Interviewer: What chemical problem does this site pose?

Designer: The target, an ImmA/IrrE family metallo-endopeptidase from Lactobacillaceae, presents aromatic and aliphatic side chains interspersed with basic residues and exposed backbone. A binder has to cover the oily parts without leaving polar groups buried and unpaired. Every structure and outcome here is computed, and no binding has been measured.

Interviewer: The target sequence is: MDDLMNFLCNYAFNHKIGYQLDPTKFTPNEPSFSNGTLRFVVINMNWKTKNEIPFQFAHEISHVLNGDVGINRFPVKPTLLKEEHAADKGAMKILLEYCDLNKIQISTAAQFMETFGIPNYPYDSVSEVINNFYGVKYDVDEEFLKN

The starting binder is: QKKLSKKTQKYLMIIIEAMFQQLKDIVKKLEKDNSPNVQEFKKLFEENVEKIEKFIKKYRKNRDDDDDDDDFGDELIKQAPILQELLEFYYYSQ

Folding the sequences together gives this model.
Amino acid sequence: MDDLMNFLCNYAFNHKIGYQLDPTKFTPNEPSFSNGTLRFVVINMNWKTKNEIPFQFAHEISHVLNGDVGINRFPVKPTLLKEEHAADKGAMKILLEYCDLNKIQISTAAQFMETFGIPNYPYDSVSEVINNFYGVKYDVDEEFLKN
Amino acid sequence: QKKLSKKTQKYLMIIIEAMFQQLKDIVKKLEKDNSPNVQEFKKLFEENVEKIEKFIKKYRKNRDDDDDDDDFGDELIKQAPILQELLEFYYYSQ
């Protein structure tokens, strides 16, 4: 398990979210899933595109953090569902926290998506998430800004 | 009363079996830990383990049954929170 997956496991634990990283029970085409009421995430480690697994994990963690009820399945196709877009944005935020802690510089939406195997997503939306993350982290009350 | 689909039951049971296996692994890991919070956790687990095992065995025995058994869905809804409460107790006892 690489450093990113270890970070995600610790992130889930620190938020009291149970998880199972399952290498054997699922086919390469079955999406990861979660239940927000039980606060539990199941990750298909046999997923066909290995570099997408961390984003699936962060996405399902975000469903639990958002309180999304029922069985949440990682979407295999683009979707217009608001809960799924919120989970995607939450997942990106979690990945940006990983980058910040590990001094990984993120300059563009394209770089960020390529680095973490994030599925095709509107670049303007990804840029907004990145800018909001760094704006919050560095936009404290300073003498430069009005008090 | 809300009826759970067979697909929903399948996913929930995968979660339930994972939670139960993790609780068993946790109790084994904490076998020699005699701190008061851990002792209480182990006691709560032991009070529920037999009931949870019986429920899981019932599901495995009947999983290919095409009958729409609303009683099984109701039992699932009752048993799943017990596992979640045990995991929560463990998290807070740390």

How do they meet?

Designer: Mostly through the binder's first helix, where Lys7, Tyr11, Leu12, Ile14, Ile15, Ala18, Met19 and Gln22 run across a surface that includes target Phe33, Phe40 and Ile71. From helix three, binder Tyr91 also reaches the target. Each variant is built on, and compared with, the best design so far, the incumbent.

Interviewer: What does K7P/I14R/E88R do?

Designer: It is predicted to be severely damaging, with no reliable binding mode. Binder Lys7 stops crowding the similarly charged target Arg73, but proline can disrupt a helix, and arginine brings charge where Ile14 lies against target Phe26 and Phe33. Binder Glu88 has no stable contact to lose. The effects cannot be separated.

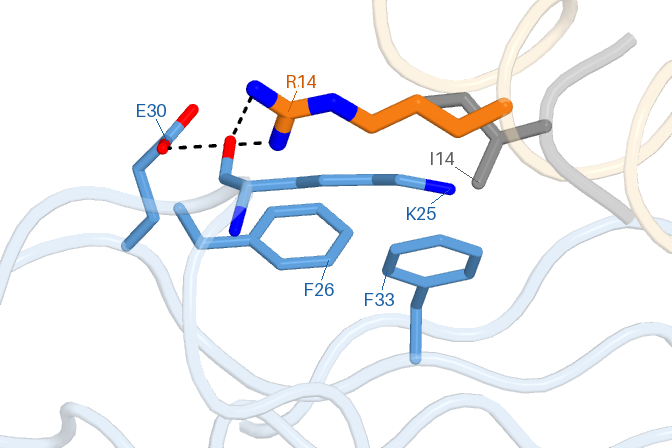
I14R near target Phe26 and Phe33, with the old side chain gray, the new one orange and target residues blue. Only one of the repeated predictions is pictured each time, with dashes for its possible hydrogen bonds; the text goes by what most predictions agree on, which may be fewer bonds.

Interviewer: And M19Y?

Designer: Computed binding goes down. Binder Met19, in helix one, touches target Leu38 and Phe40, whereas tyrosine keeps only Phe40. A flexible chain probably fits between them better than a rigid ring.

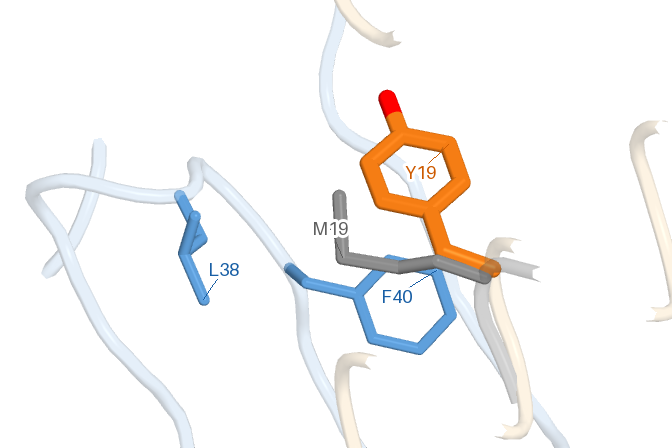
M19Y beside target Leu38 and Phe40.

Interviewer: How does Y11F/L12K/Y92D fare?

Designer: The modelled interface deteriorates. Binder Phe11 retains tyrosine's contacts with target Phe33, Ile71 and Arg73, and Asp92, in helix three, gains a salt bridge to target Lys16. However, binder Lys12 gives up leucine's contact with target Ile71. That lost packing is a plausible cause, though nothing isolates it.

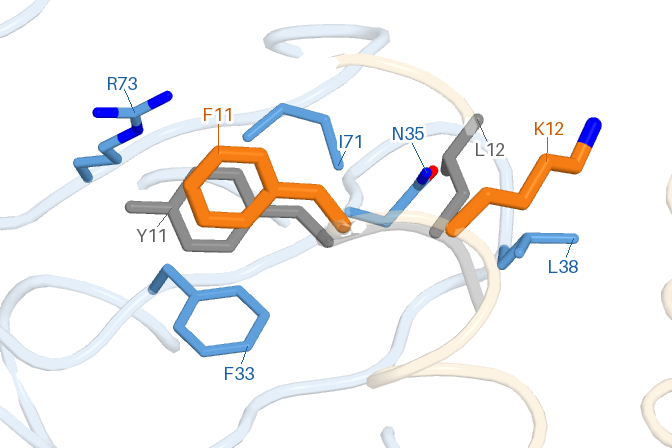
Y11F and L12K with target Phe33, Ile71 and Arg73.

Interviewer: What about Y11D/I15V/Y91H?

Designer: This is predicted to be damaging. Binder Asp11 pairs with target Arg73 and still touches Phe33, but leaves Ile71. The shorter binder Val15 keeps target Phe40 while losing Phe33 and Leu38. Binder His91 loses tyrosine's packing on target Lys16 and its hydrogen bond to the Gly18 backbone. The salt bridge apparently cannot repay those losses.

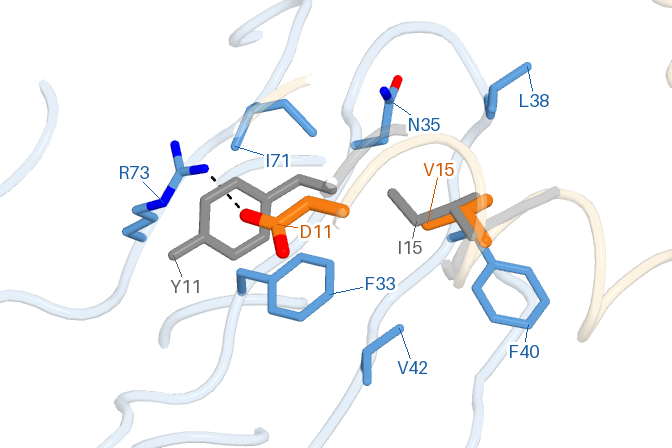
I15V and Y11D among target Phe33, Leu38, Phe40, Ile71 and Arg73.

Interviewer: And A18P/L87Y/Y91F?

Designer: Computed binding falls sharply, and the binder finds no dependable position. Binder Ala18 sits within helix one against target Gln20 and Phe40, where proline would break helical hydrogen bonding. That is my main suspect, although the variant also enlarges binder Leu87, which lacks a steady partner, and removes the Tyr91 hydroxyl.

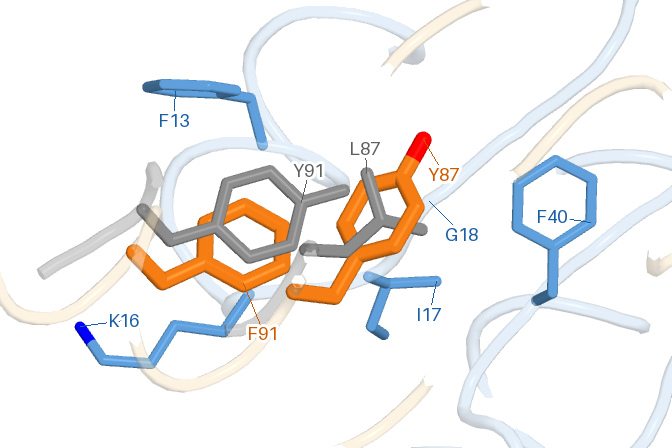
Y91F and L87Y near target Phe13, Lys16, Gly18 and Phe40.

Interviewer: What happens with Q22E?

Designer: The modelled interface deteriorates drastically, leaving no credible complex. Binder Gln22, in helix one, rests on target Phe40 and hydrogen-bonds to the backbone of target Tyr19. Glutamate has nearly the same shape but cannot donate a hydrogen bond, so it likely strands a charge against the target's strand.

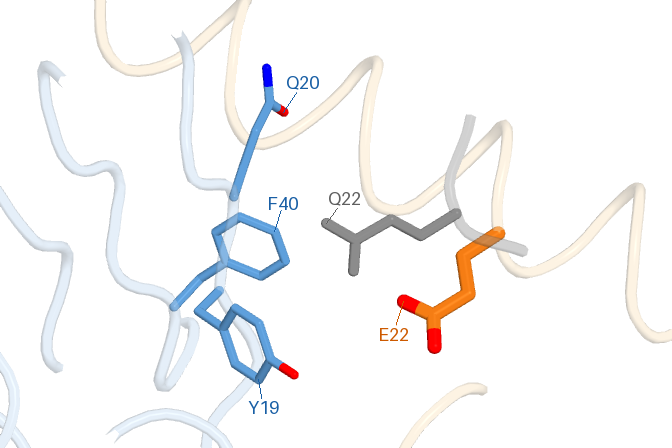
Q22E beside target Tyr19, Gln20 and Phe40.

Interviewer: How about I15M/A18V/Y91E?

Designer: It is predicted to be highly damaging, with no trustworthy placement. Methionine reshapes the side chain that binder Ile15 sets against target Phe33, Leu38 and Phe40. Valine adds bulk at binder Ala18, and glutamate replaces the Tyr91 ring lying on target Lys16. Any of them could spoil the fit.

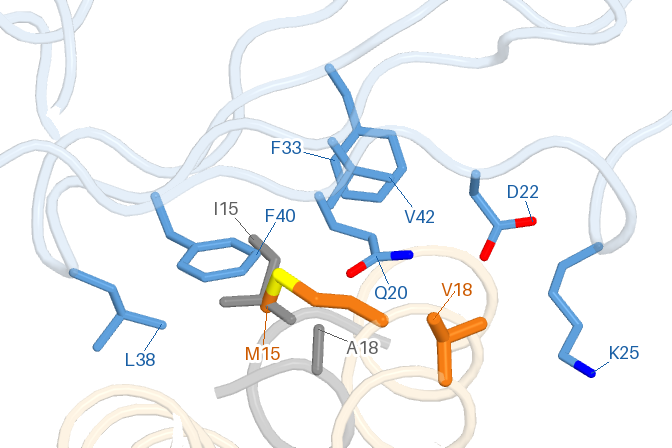
I15M and A18V with target Gln20, Phe33, Leu38 and Phe40.

Interviewer: And Y11R/M19E/K29E?

Designer: Computed binding drops steeply, and no convincing arrangement emerges. Binder Arg11 would face the like charge of target Arg73, while Glu19 would bring a carboxylate to target Leu38 and Phe40. Both look more suspect than changing binder Lys29, which has no consistent target contact.

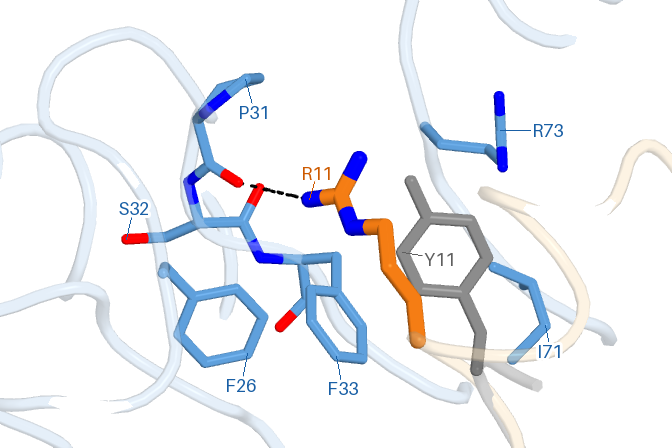
Y11R near target Phe33, Ile71 and Arg73.

Interviewer: What does M19K do alone?

Designer: It is predicted to be very damaging, and the binder no longer docks reliably. Lysine is long and flexible like methionine, but its charged tip is costly to shield from water. Together with M19Y, this suggests that target Leu38 and Phe40 prefer a neighbour both pliable and nonpolar.

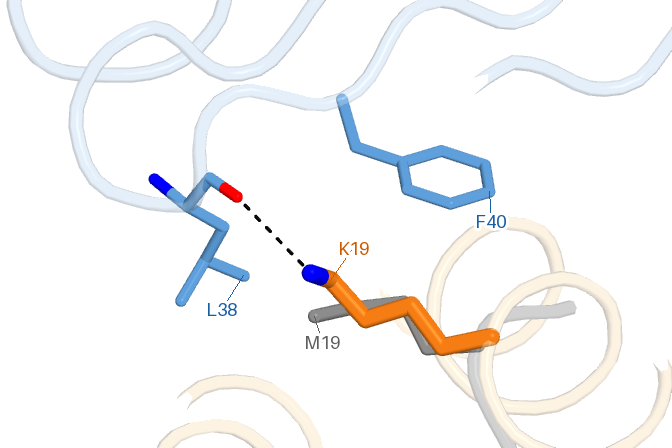
M19K beside target Leu38 and Phe40.

Interviewer: And T8M/Q84N/Y90T?

Designer: The variant is predicted to be tolerated, with essentially no change, so the incumbent stays. Binder Met8 settles against target Ile71, which threonine only grazes. In helix three, Asn84 gains a hydrogen bond to the target Thr37 backbone, while position 90 has no steady partner before or after. The contacts don't explain why these additions bring no gain.

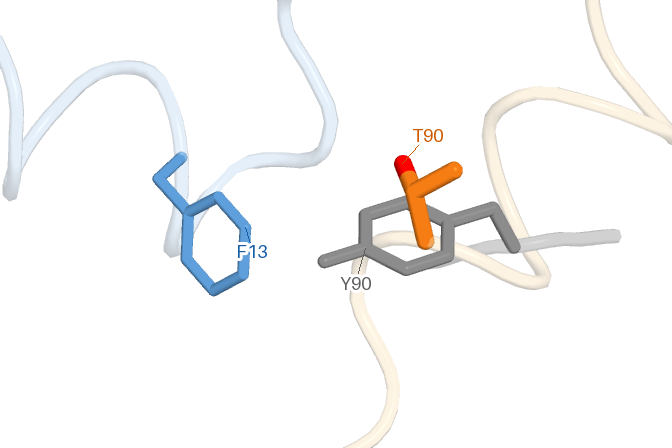
Y90T near target Phe13.

Interviewer: What comes of I14E/A18S/Y92M?

Designer: The modelled interface deteriorates badly, with no well-defined complex. Glutamate replaces binder Ile14 against target Phe26 and Phe33, and serine adds a hydroxyl where Ala18 meets target Phe40. Binder Tyr92 has no stable contact, so I suspect the added polarity in helix one.

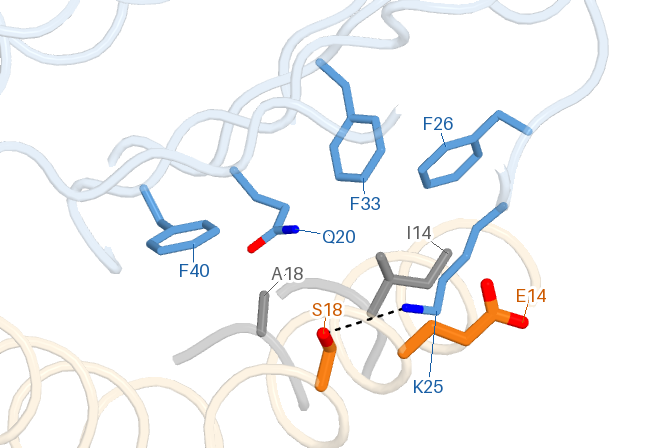
I14E and A18S with target Gln20, Phe26, Phe33 and Phe40.

Interviewer: And K7L/I14S/M19V?

Designer: Computed binding goes far down, without a dependable docking position. Leucine removes the like charge near target Arg73, but binder Ser14 and Val19 both shorten side chains that cover target aromatic rings. Lost hydrophobic coverage is a reasonable explanation, though the blame cannot be divided.

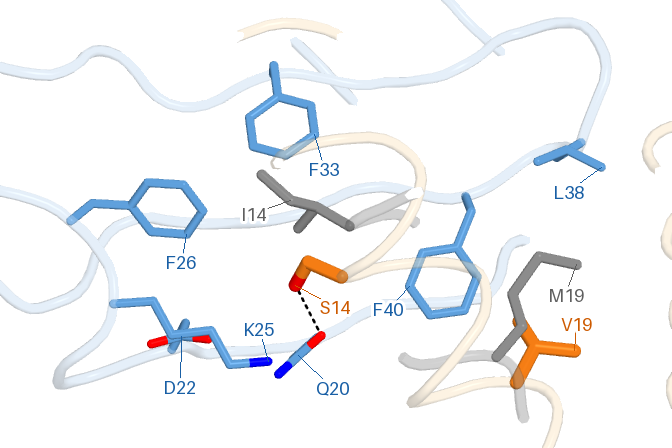
I14S and M19V near target Phe26, Phe33, Leu38 and Phe40.

Interviewer: What about I15A?

Designer: This single mutation is predicted to be severely damaging, and no reliable complex remains. Binder Ile15 spans target Phe33, Leu38 and Phe40. Alanine suits a helix, so the likely problem is the hollow its small methyl group leaves in the middle of the interface.

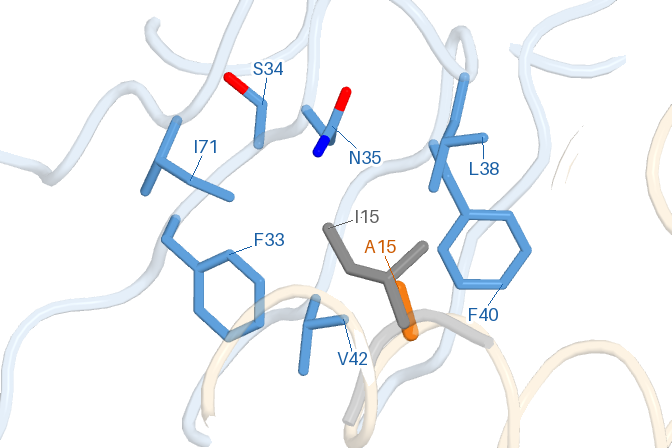
I15A among target Phe33, Leu38 and Phe40.

Interviewer: And L87R?

Designer: The modelled interface improves, making this the new incumbent. Binder Leu87, in helix three, has no steady contact, whereas arginine hydrogen-bonds to the backbone of target Leu38 and Arg39. Its length and donor-rich tip suit exposed carbonyls, probably anchoring this helix alongside the first.

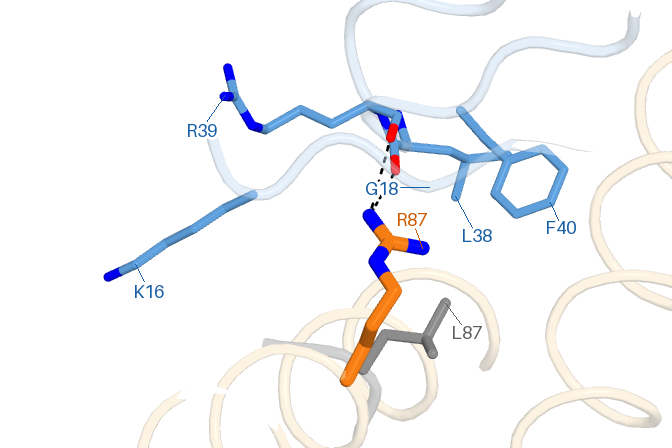
L87R with target Leu38, Arg39 and Phe40.

Interviewer: How does Q22F fare?

Designer: Computed binding goes down. In the incumbent, binder Gln22 hydrogen-bonds to target Gln20 as well as the Tyr19 backbone. Phenylalanine lies against target Gly18, Tyr19 and Phe40 but makes neither bond. Elsewhere, binder Glu17 pairs with target Lys25 and binder Tyr90 meets target Phe13, while binder Leu12 leaves target Ile71. The new contacts seem a poor substitute for the amide.

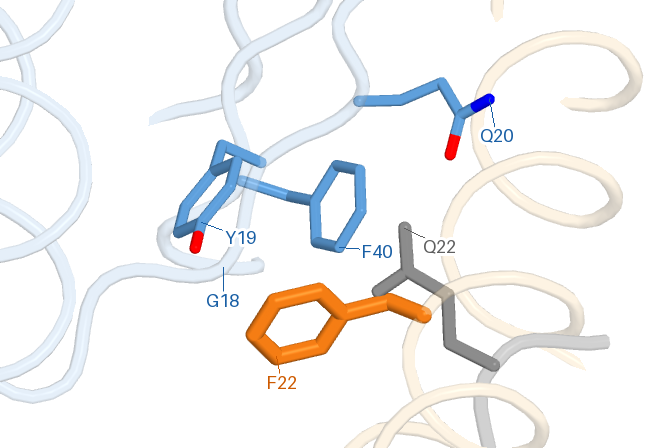
Q22F beside target Gly18, Tyr19, Gln20 and Phe40.

Interviewer: And Y11L/P81L/Y91F?

Designer: It is predicted to be advantageous and becomes the incumbent, retaining L87R. Binder Leu11 keeps target Phe33, Ile71 and Arg73, so that contact needs no ring. Binder Phe91 lies on target Phe13 and Lys16, as Tyr91 does in the previous incumbent. Binder Leu81 merely brushes target Leu38, though replacing a proline with no steady contact may stabilize helix three. Binder Ile14 also gains target Val42, and binder Tyr92 gains target Lys16. No single mutation can take the credit.

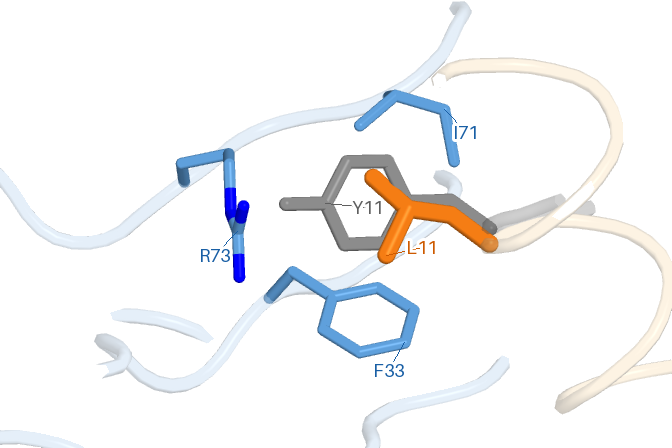
Y11L with target Phe33, Ile71 and Arg73.

Interviewer: What does Q22H do?

Designer: The modelled interface deteriorates. Binder His22 holds none of glutamine's contacts with target Tyr19, Gln20 or Phe40, and binder Tyr92 slips off target Lys16. Histidine can form hydrogen bonds, but its ring presumably cannot match the amide's reach and geometry.

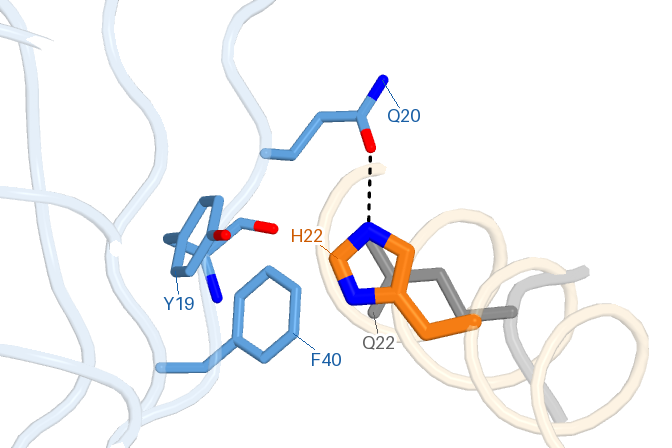
Q22H beside target Tyr19, Gln20 and Phe40.

Interviewer: And Q84E?

Designer: It is predicted to be tolerated, leaving computed binding about level and the incumbent in place. Binder Gln84 now touches target Leu38 and hydrogen-bonds to the Thr37 backbone. Glutamate keeps only the packing, which suggests this bond matters less than those at binder position 22.

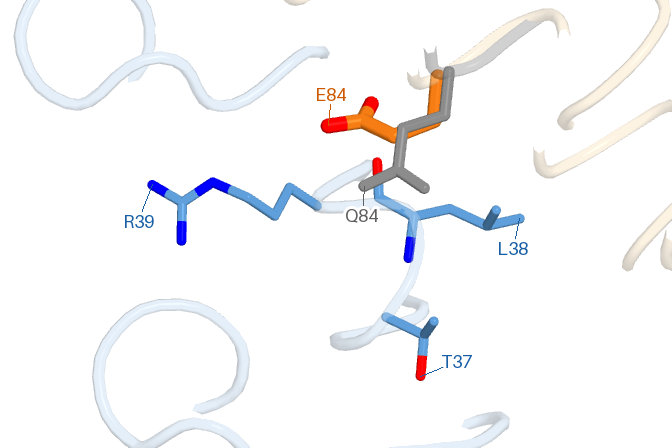
Q84E near target Thr37, Leu38 and Arg39.

Interviewer: Which design comes out best overall?

Designer: The one carrying Y11L/P81L/L87R/Y91F. Its modelled interface is confident, and its predicted binding is far better than the starting design's.

Its sequence is: QKKLSKKTQKLLMIIIEAMFQQLKDIVKKLEKDNSPNVQEFKKLFEENVEKIEKFIKKYRKNRDDDDDDDDFGDELIKQALILQELREFYFYSQ

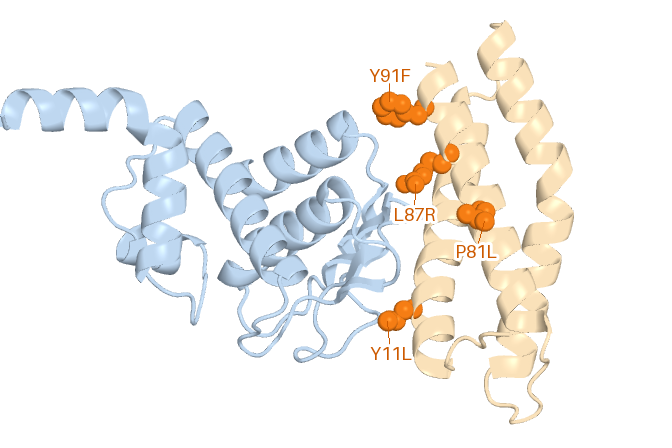
The final complex, with the target pale blue, the binder pale orange and side chains that differ from the start as orange spheres.

Interviewer: So what does this target want from a binder?

Designer: The predictions favor a nonpolar face on helix one, covering target Phe26, Phe33, Phe40, Val42 and Ile71. Single mutations support a full-sized hydrophobic residue at binder position 15, flexible methionine at 19, and glutamine at 22 to bond with target Tyr19 and Gln20. Combined mutations suggest, less firmly, aliphatic residues at 11, 12 and 14 and a small alanine at 18.

On helix three, they favor arginine at 87, reaching the backbone of target Leu38 and Arg39, and are consistent with a nonpolar ring at 91 against target Phe13 and Lys16. Position 84 accepts an amide or an acid. They argue against charging the hydrophobic face, shrinking its central side chains, putting proline within helix one, replacing the Gln22 amide, or trading packing for a salt bridge.